User: The target is an integrase from Bacteroidales, possibly a single domain of it: MIIKNLLAELELQLSDIAFSGLRNIQPVTLQKLEDLKHWMNELNMSEAIHLTDRFIDSVYAWQAGQTTLETVAANLCALEFYEKNIVNN
The starting nanobody is: AVQLQASGGGFVQPGGSLRLSCAASGFTISIYAMGWFRQAPGKEREFVSAIRWSDGSTYYADSVKGRFTISRDNSKNTVYLQMNSLRAEDTATYYCAAAKSSSGLRYNQELYDYWGQGTQVTVSS

Co-folded model of the target and the binder:
């Protein structure tokens, strides 16, 4: 399983979220990110898993009224920054 | 076949302790999140505790924080719930559950793929 294919799928999901907006994240998008975490686990990408966990947790927390959309946005940015740094290396 | 077998329930006086076990078969818990839920008669099933597969982080309902401890033993394919300082309000059927997801576990019961049959805990004076 090639890391480039994982990063391409991750970028696709993050771009979809950015296009649709943080208030409109679809359940299927969250499920695809969950599937990517298992793929990341097979490749020992622990930082990617950590950042993805933080993002998805913040989406659910925001939907439950327990955090802010600013927190969700910050976690998305952290994940995007991580993904772009791996691609540029 | 996938199976979750919860055990360790029983009758206990207020202030007592019990340890619940949930043995899994048909899958390995090391890549699944494990959770405990409970349901008292006439009430909706509620989240009690979960342990994440990705980094081992634990989560607790506010009503049980400081009294209950979730743990896992991957070599025995078993998850545990240590319940201390039990109260009458803890009386319920306790269910263990497993999820492929590692996020949102305390917010959404629909994320859990497999459920055990439950074990009864009765706390009475």
How does it sit on the target?

Model: It rests against a helical surface. In CDR2, R52 forms salt bridges with target D53 and D57, while W53 lies against target K37, H38 and N41. In CDR3, residues 100 to 104 hydrogen-bond to the target, and Y107 and L111 meet target Y60. Numbering is sequential along each chain, without an antibody scheme. Every effect here reflects how a structure prediction model rates the interface, so structures and outcomes alike are computed, not measured.

User: What do K100L and S103T do together?

Model: K100's backbone bonds to target H38, while S103 bonds to target E34, K37 and D53 and touches I56. With both swaps, predicted binding is far weaker. No reliable pose emerges, and neither swap can be singled out.

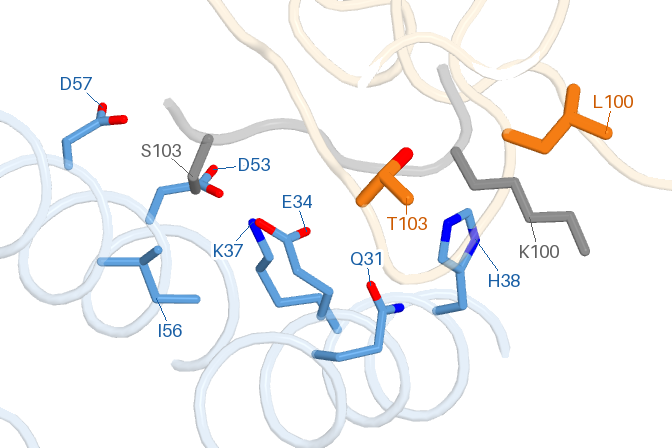
K100L and S103T on the earlier pose near target E34, K37, H38 and D53, with old side chains gray, new ones orange and target residues blue. In every panel, a dashed line is a polar contact in that particular model; the discussion ignores those that don't recur across predictions.

User: And R52H with Y107N?

Model: R52 pairs with target D53 and D57; Y107 lies along target Y60, A61, A64 and Q66. This variant is predicted to diminish binding greatly. Its placement is uncertain, plausibly because it gives up both a positive charge and a broad aromatic surface.

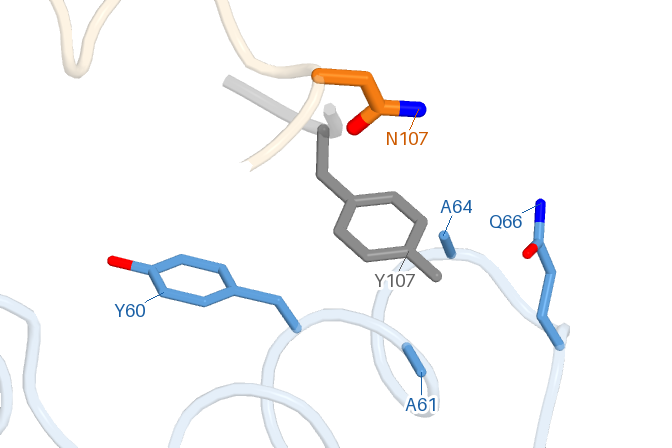
Y107N, overlaid on the earlier pose, beside target Y60, A61, A64 and Q66.

User: What about K100L alone?

Model: K100 meets target H38 through its backbone. Predicted binding is weaker, with no dependable pose. Leucine could make the same backbone bond, so that contact does not explain the loss.

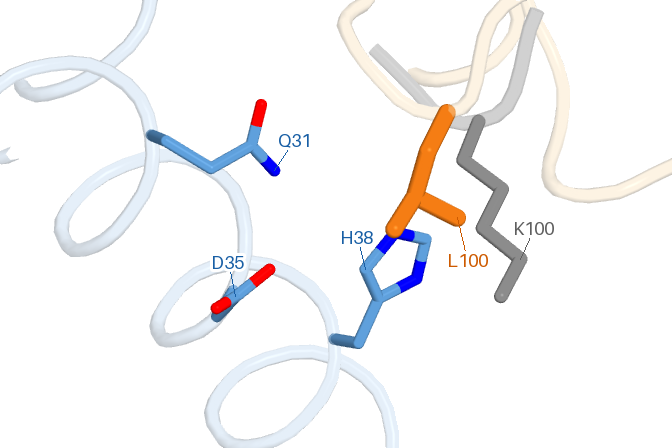
K100L near target Q31, D35 and H38.

User: How does S102Y fare?

Model: S102 hydrogen-bonds to target K37 and D53, and through its backbone to E34. Tyrosine is predicted to diminish binding sharply. The complex is poorly defined, perhaps because the ring cannot fit where serine's small hydroxyl sits.

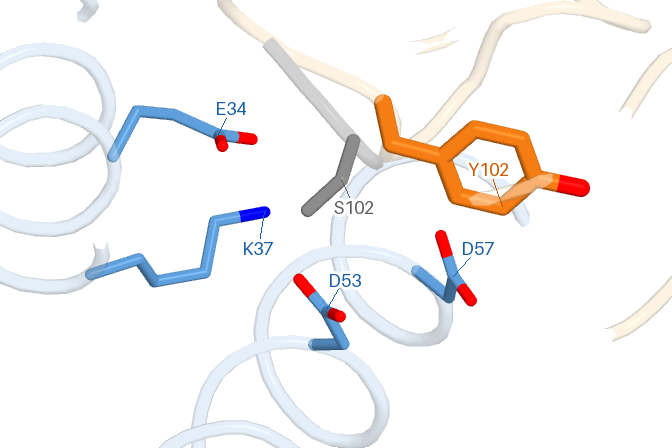
S102Y among target E34, K37, D53 and D57.

User: What happens with R52Q?

Model: R52 bridges target D53 and D57. Predicted binding is far weaker, and no clear pose forms. Glutamine is polar but neutral, which suggests that this acidic patch needs arginine's charge or reach.

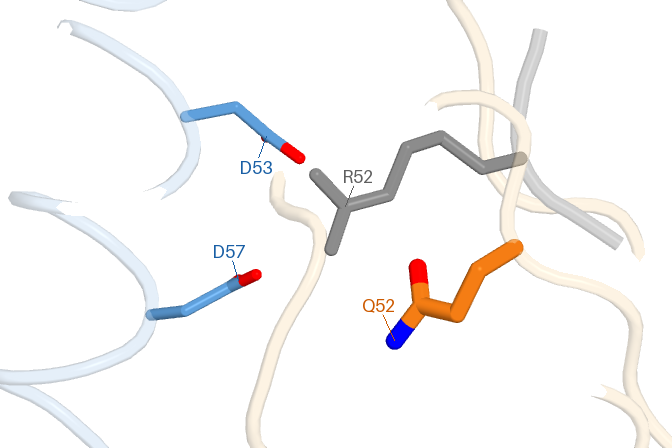
R52Q facing target D53 and D57.

User: And I31T plus G104I?

Model: I31, in CDR1, grazes target H38 and N41, and G104's backbone bonds to target D57. The pair is predicted to diminish binding greatly, leaving no trustworthy pose. Isoleucine may crowd a turn that suits glycine, though that swap is not isolated.

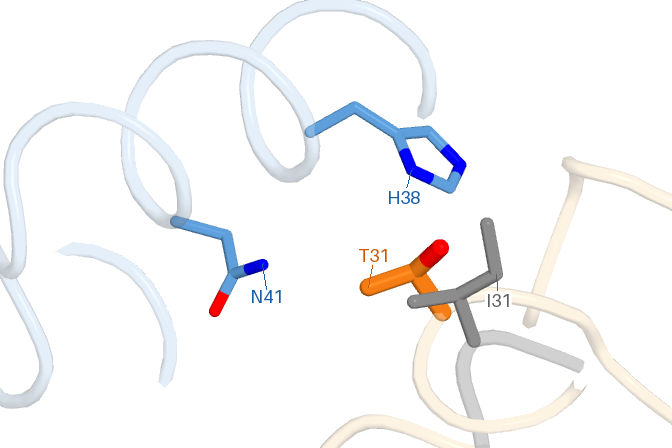
I31T beside target H38 and N41.

User: What does S54T do?

Model: S54, in CDR2, hydrogen-bonds to target D53. Predicted binding is stronger, and this variant becomes the current lead. T54 keeps the bond and also nestles against target I49 and D53, so its extra methyl group probably adds packing without sacrificing the hydroxyl.

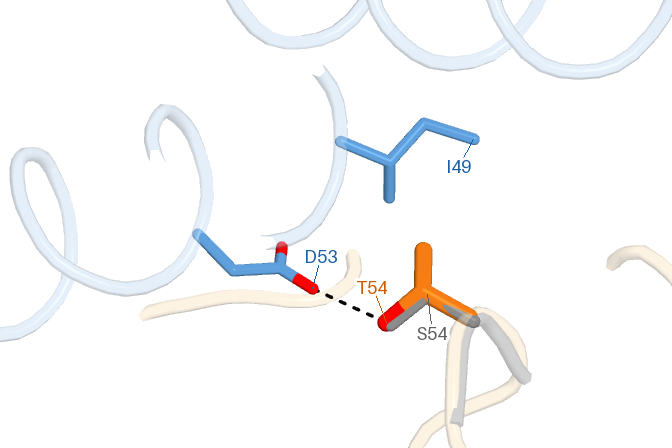
S54T beside target I49 and D53.

User: On that lead, what about S103T with L111E?

Model: S103 bonds to target E34, K37 and D53 and touches I56 and D57; L111 leans on target Y60. Predicted binding is far weaker, without a settled pose. Threonine's branch might crowd the loop, or glutamate might suit the aromatic contact poorly.

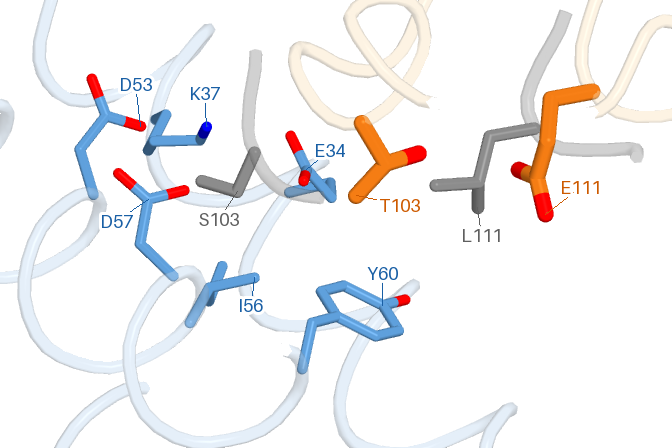
S103T and L111E near target E34, K37, D53 and Y60.

User: And Y107R?

Model: Y107 covers target Y60, A61, A64 and Q66. Arginine is predicted to diminish binding severely. No convincing pose results; a flexible, charged chain probably covers this largely nonpolar patch less well than a ring.

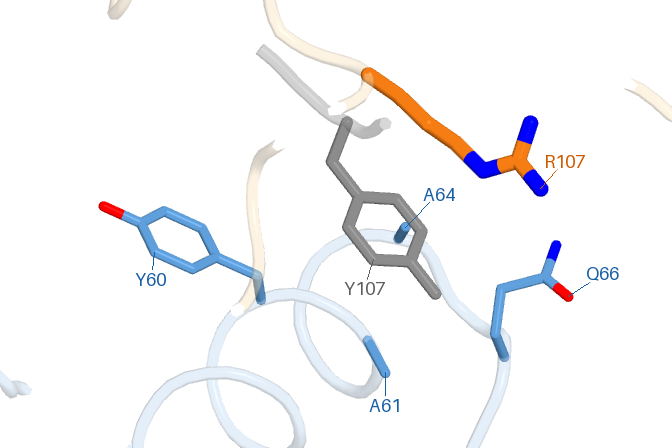
Y107R, overlaid on the earlier pose, near target Y60, A61, A64 and Q66.

User: What does S103H do?

Model: S103 sits among target E34, K37, D53, I56 and D57. Against the current lead, predicted binding is far weaker. With no reliable pose, there are no new contacts to explain why.

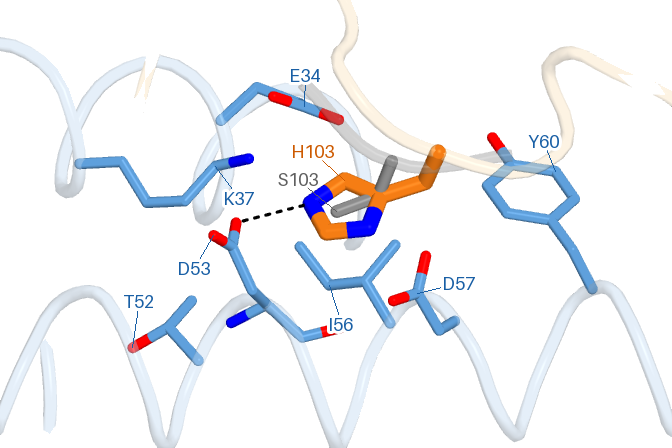
S103H among target E34, K37, D53, I56 and D57.

User: How about I31T with S101N?

Model: I31 brushes target H38 and N41, and S101 rests on target E34. Together the swaps are predicted to boost binding, and both join S54T in the current lead. T31 remains marginal, while N101 keeps the E34 contact and adds a hydrogen bond to target Q31. The longer amide is a plausible source of the gain, but neither swap is tested alone.

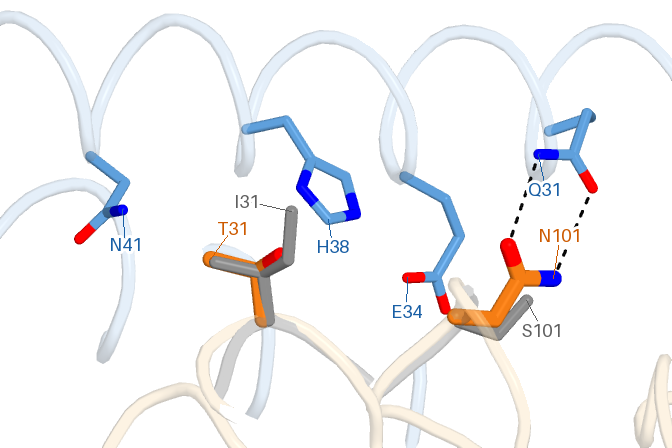
S101N and I31T with target Q31, E34, H38 and N41.

User: What about S103H with G104N?

Model: S103 bonds to target E34, K37 and D53 and touches I56; G104's backbone bonds to target D57. Predicted binding is far weaker. H103 bonds to target E34 and D57 and touches I56 and Y60, and N104 also meets Y60. However, binder S102 loses its bond to target D53, and Y107 leaves target Y60 and A61, suggesting that the two larger residues displace the loop.

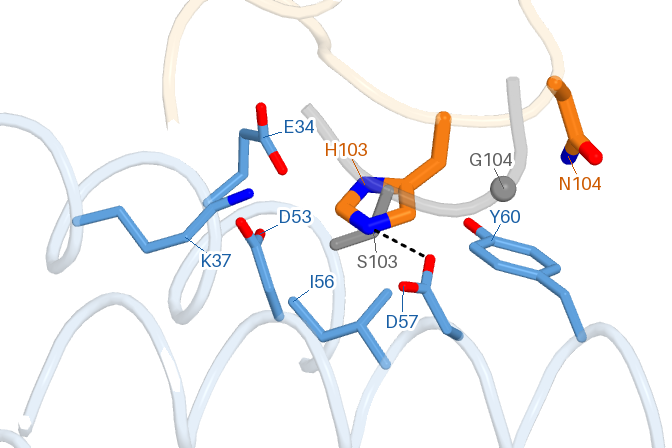
S103H and G104N near target E34, I56, D57 and Y60.

User: And K100S with S103H?

Model: K100's backbone bonds to target H38, and S103 links target E34, K37 and D53. This combination is predicted to diminish binding. S100 keeps the backbone bond, and H103 bonds to target E34, K37 and D57. But R52 loses its salt bridge to target D53, and G104 its bond to D57, which may outweigh the new contacts.

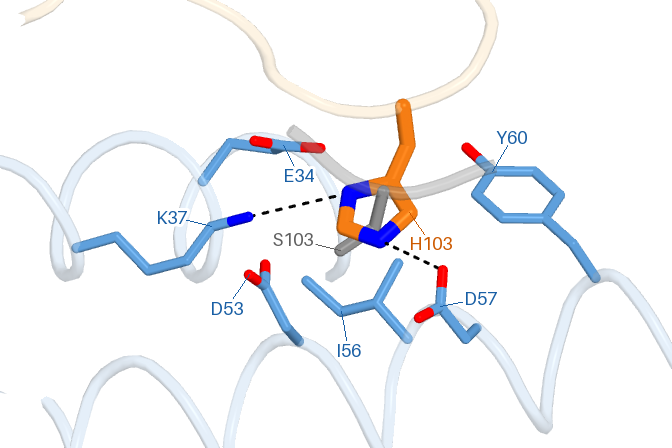
S103H with target E34, K37, D53 and D57.

User: And A33S with S103H?

Model: A33, in CDR1, has no consistent target contact, while S103 bonds to target E34, K37 and D53. Predicted binding is stronger, so both swaps enter the current lead. H103 bonds to target E34 and D57 and presses against D53, I56, D57 and Y60. T54 gains contact with target K37, and S102 trades its bond to target D53 for another to E34. G104 loses its bond to target D57, and Y107 its contact with Y60.

S33 still makes no steady contact. Since the other H103 variants fare worse than their leads, it may help the loops accommodate histidine, though the contacts do not show how.

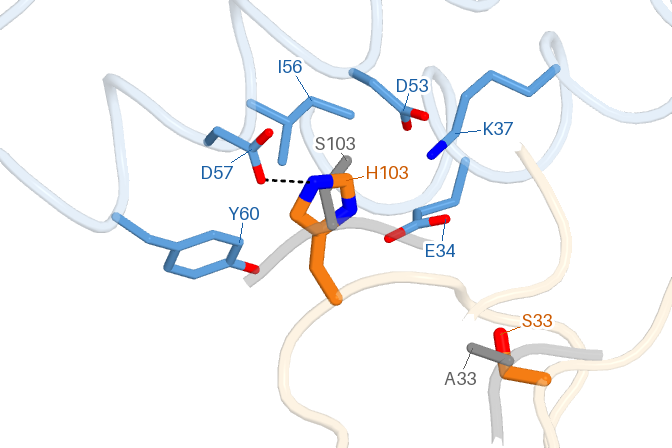
S103H and A33S with target E34, D53, I56, D57 and Y60.

User: What do R52F and S102T do?

Model: R52 pairs with target D53 and D57, and S102 bonds to target E34 and K37. The swaps are predicted to diminish binding greatly, and the pose is unresolved. Losing the salt bridges is a likely cause, as with R52Q, so threonine's own effect is unknown.

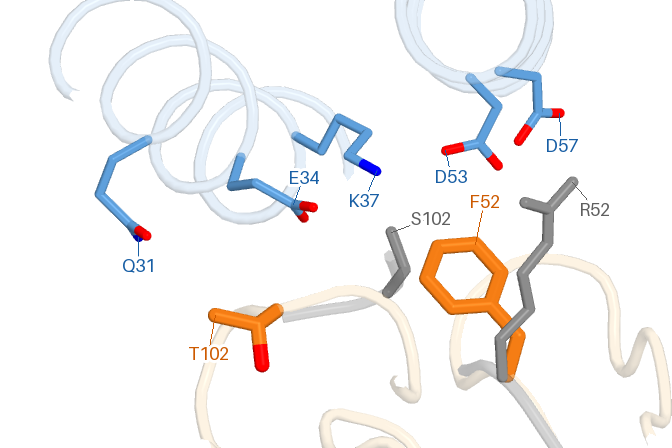
S102T and R52F, overlaid on the earlier pose, near target E34, K37, D53 and D57.

User: How about W53H with S102H?

Model: Binder W53 spans target K37, H38 and N41; S102 bonds to target E34 and K37. Predicted binding is far weaker, with no credible placement. Shrinking one residue could cost packing, and enlarging the other could cause crowding.

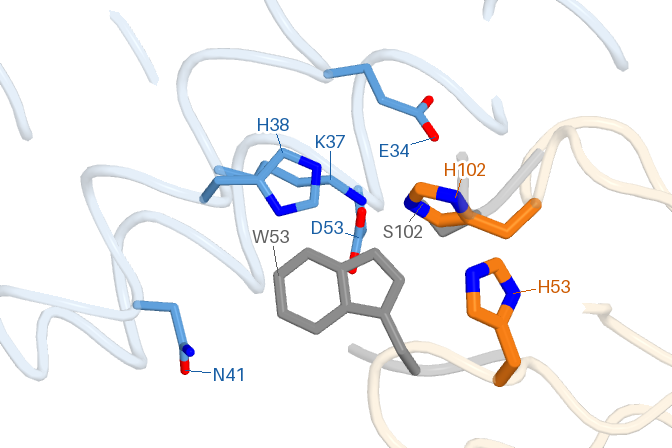
S102H and W53H near target E34, K37, H38 and N41.

User: And T31H with H103K?

Model: T31 skims target H38 and N41, while H103 bonds to target E34 and D57 and contacts D53, I56 and Y60. This variant is predicted to diminish binding steeply and has no firm pose. Lysine may fail to reproduce the ring's fit despite its acidic neighbours, although T31H could contribute.

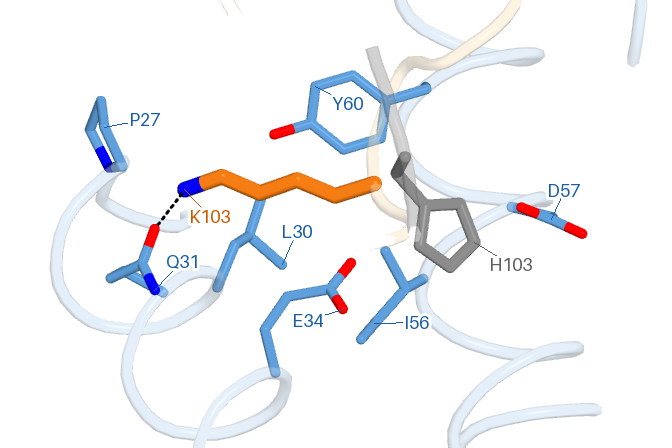
H103K among target E34, I56, D57 and Y60.

User: What about T31R with N101S?

Model: T31 lightly touches target H38 and N41; N101 bonds to target Q31 and rests on E34. Predicted binding is far weaker. R31 gains a salt bridge to target E42, S101 bonds to target E34, and H103 gains a bond to target K37. The Q31 bond disappears, along with a bond from H103 to E34 and T54's contact with K37. Those losses may matter more, but they do not clearly explain so large a drop.

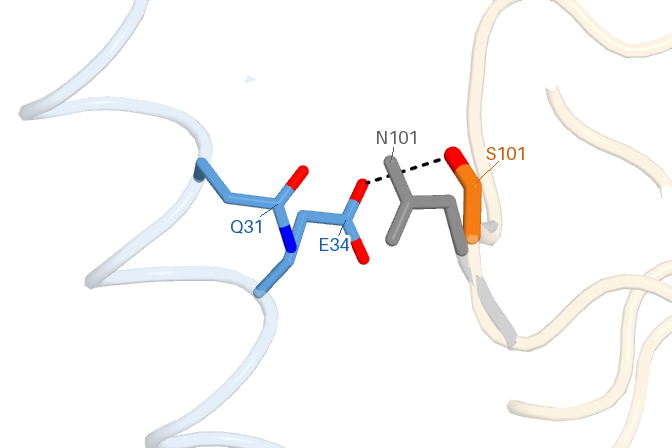
N101S beside target Q31 and E34.

User: Which design is best overall?

Model: The one carrying I31T, A33S, S54T, S101N and S103H. Its predicted binding is far stronger than the start's, and its interface is modelled with confidence.
Its sequence is: AVQLQASGGGFVQPGGSLRLSCAASGFTISTYSMGWFRQAPGKEREFVSAIRWTDGSTYYADSVKGRFTISRDNSKNTVYLQMNSLRAEDTATYYCAAAKNSHGLRYNQELYDYWGQGTQVTVSS

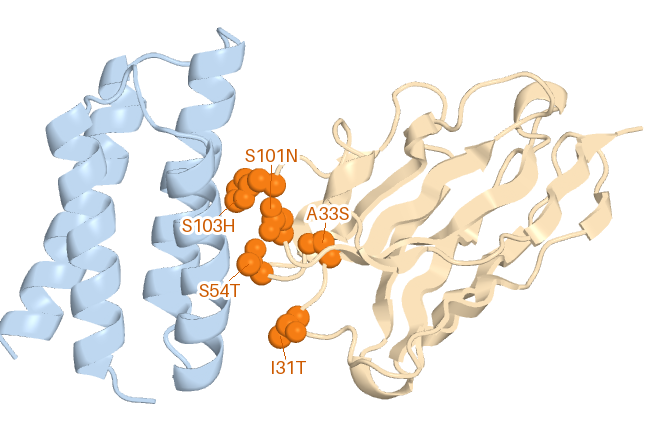
The whole final complex, with the target pale blue, the binder pale orange and side chains that differ from the start as orange spheres.

User: What does this target want from a binder?

Model: In CDR2, the predictions favor arginine at 52 against target D53 and D57, and threonine at 54 to bond to D53 while touching I49. Tryptophan at 53 supplies a broad surface over target K37, H38 and N41.

In CDR3, they favor lysine at 100, asparagine at 101 reaching target Q31, and a small serine at 102 between target E34 and K37. Histidine at 103 links target E34 and D57 while covering I56 and Y60, but is favored only alongside S33, just as N101 is tested only alongside T31.

They disfavor removing the charge at binder position 52, putting rings at 102, or replacing Y107 with arginine, even though Y107 is not among the final design's main contacts. Larger residues at 104 and an acid at 111 also look unfavorable, on the evidence of paired swaps only. Above all, the predictions suggest judging each new contact by what it costs the neighbouring ones.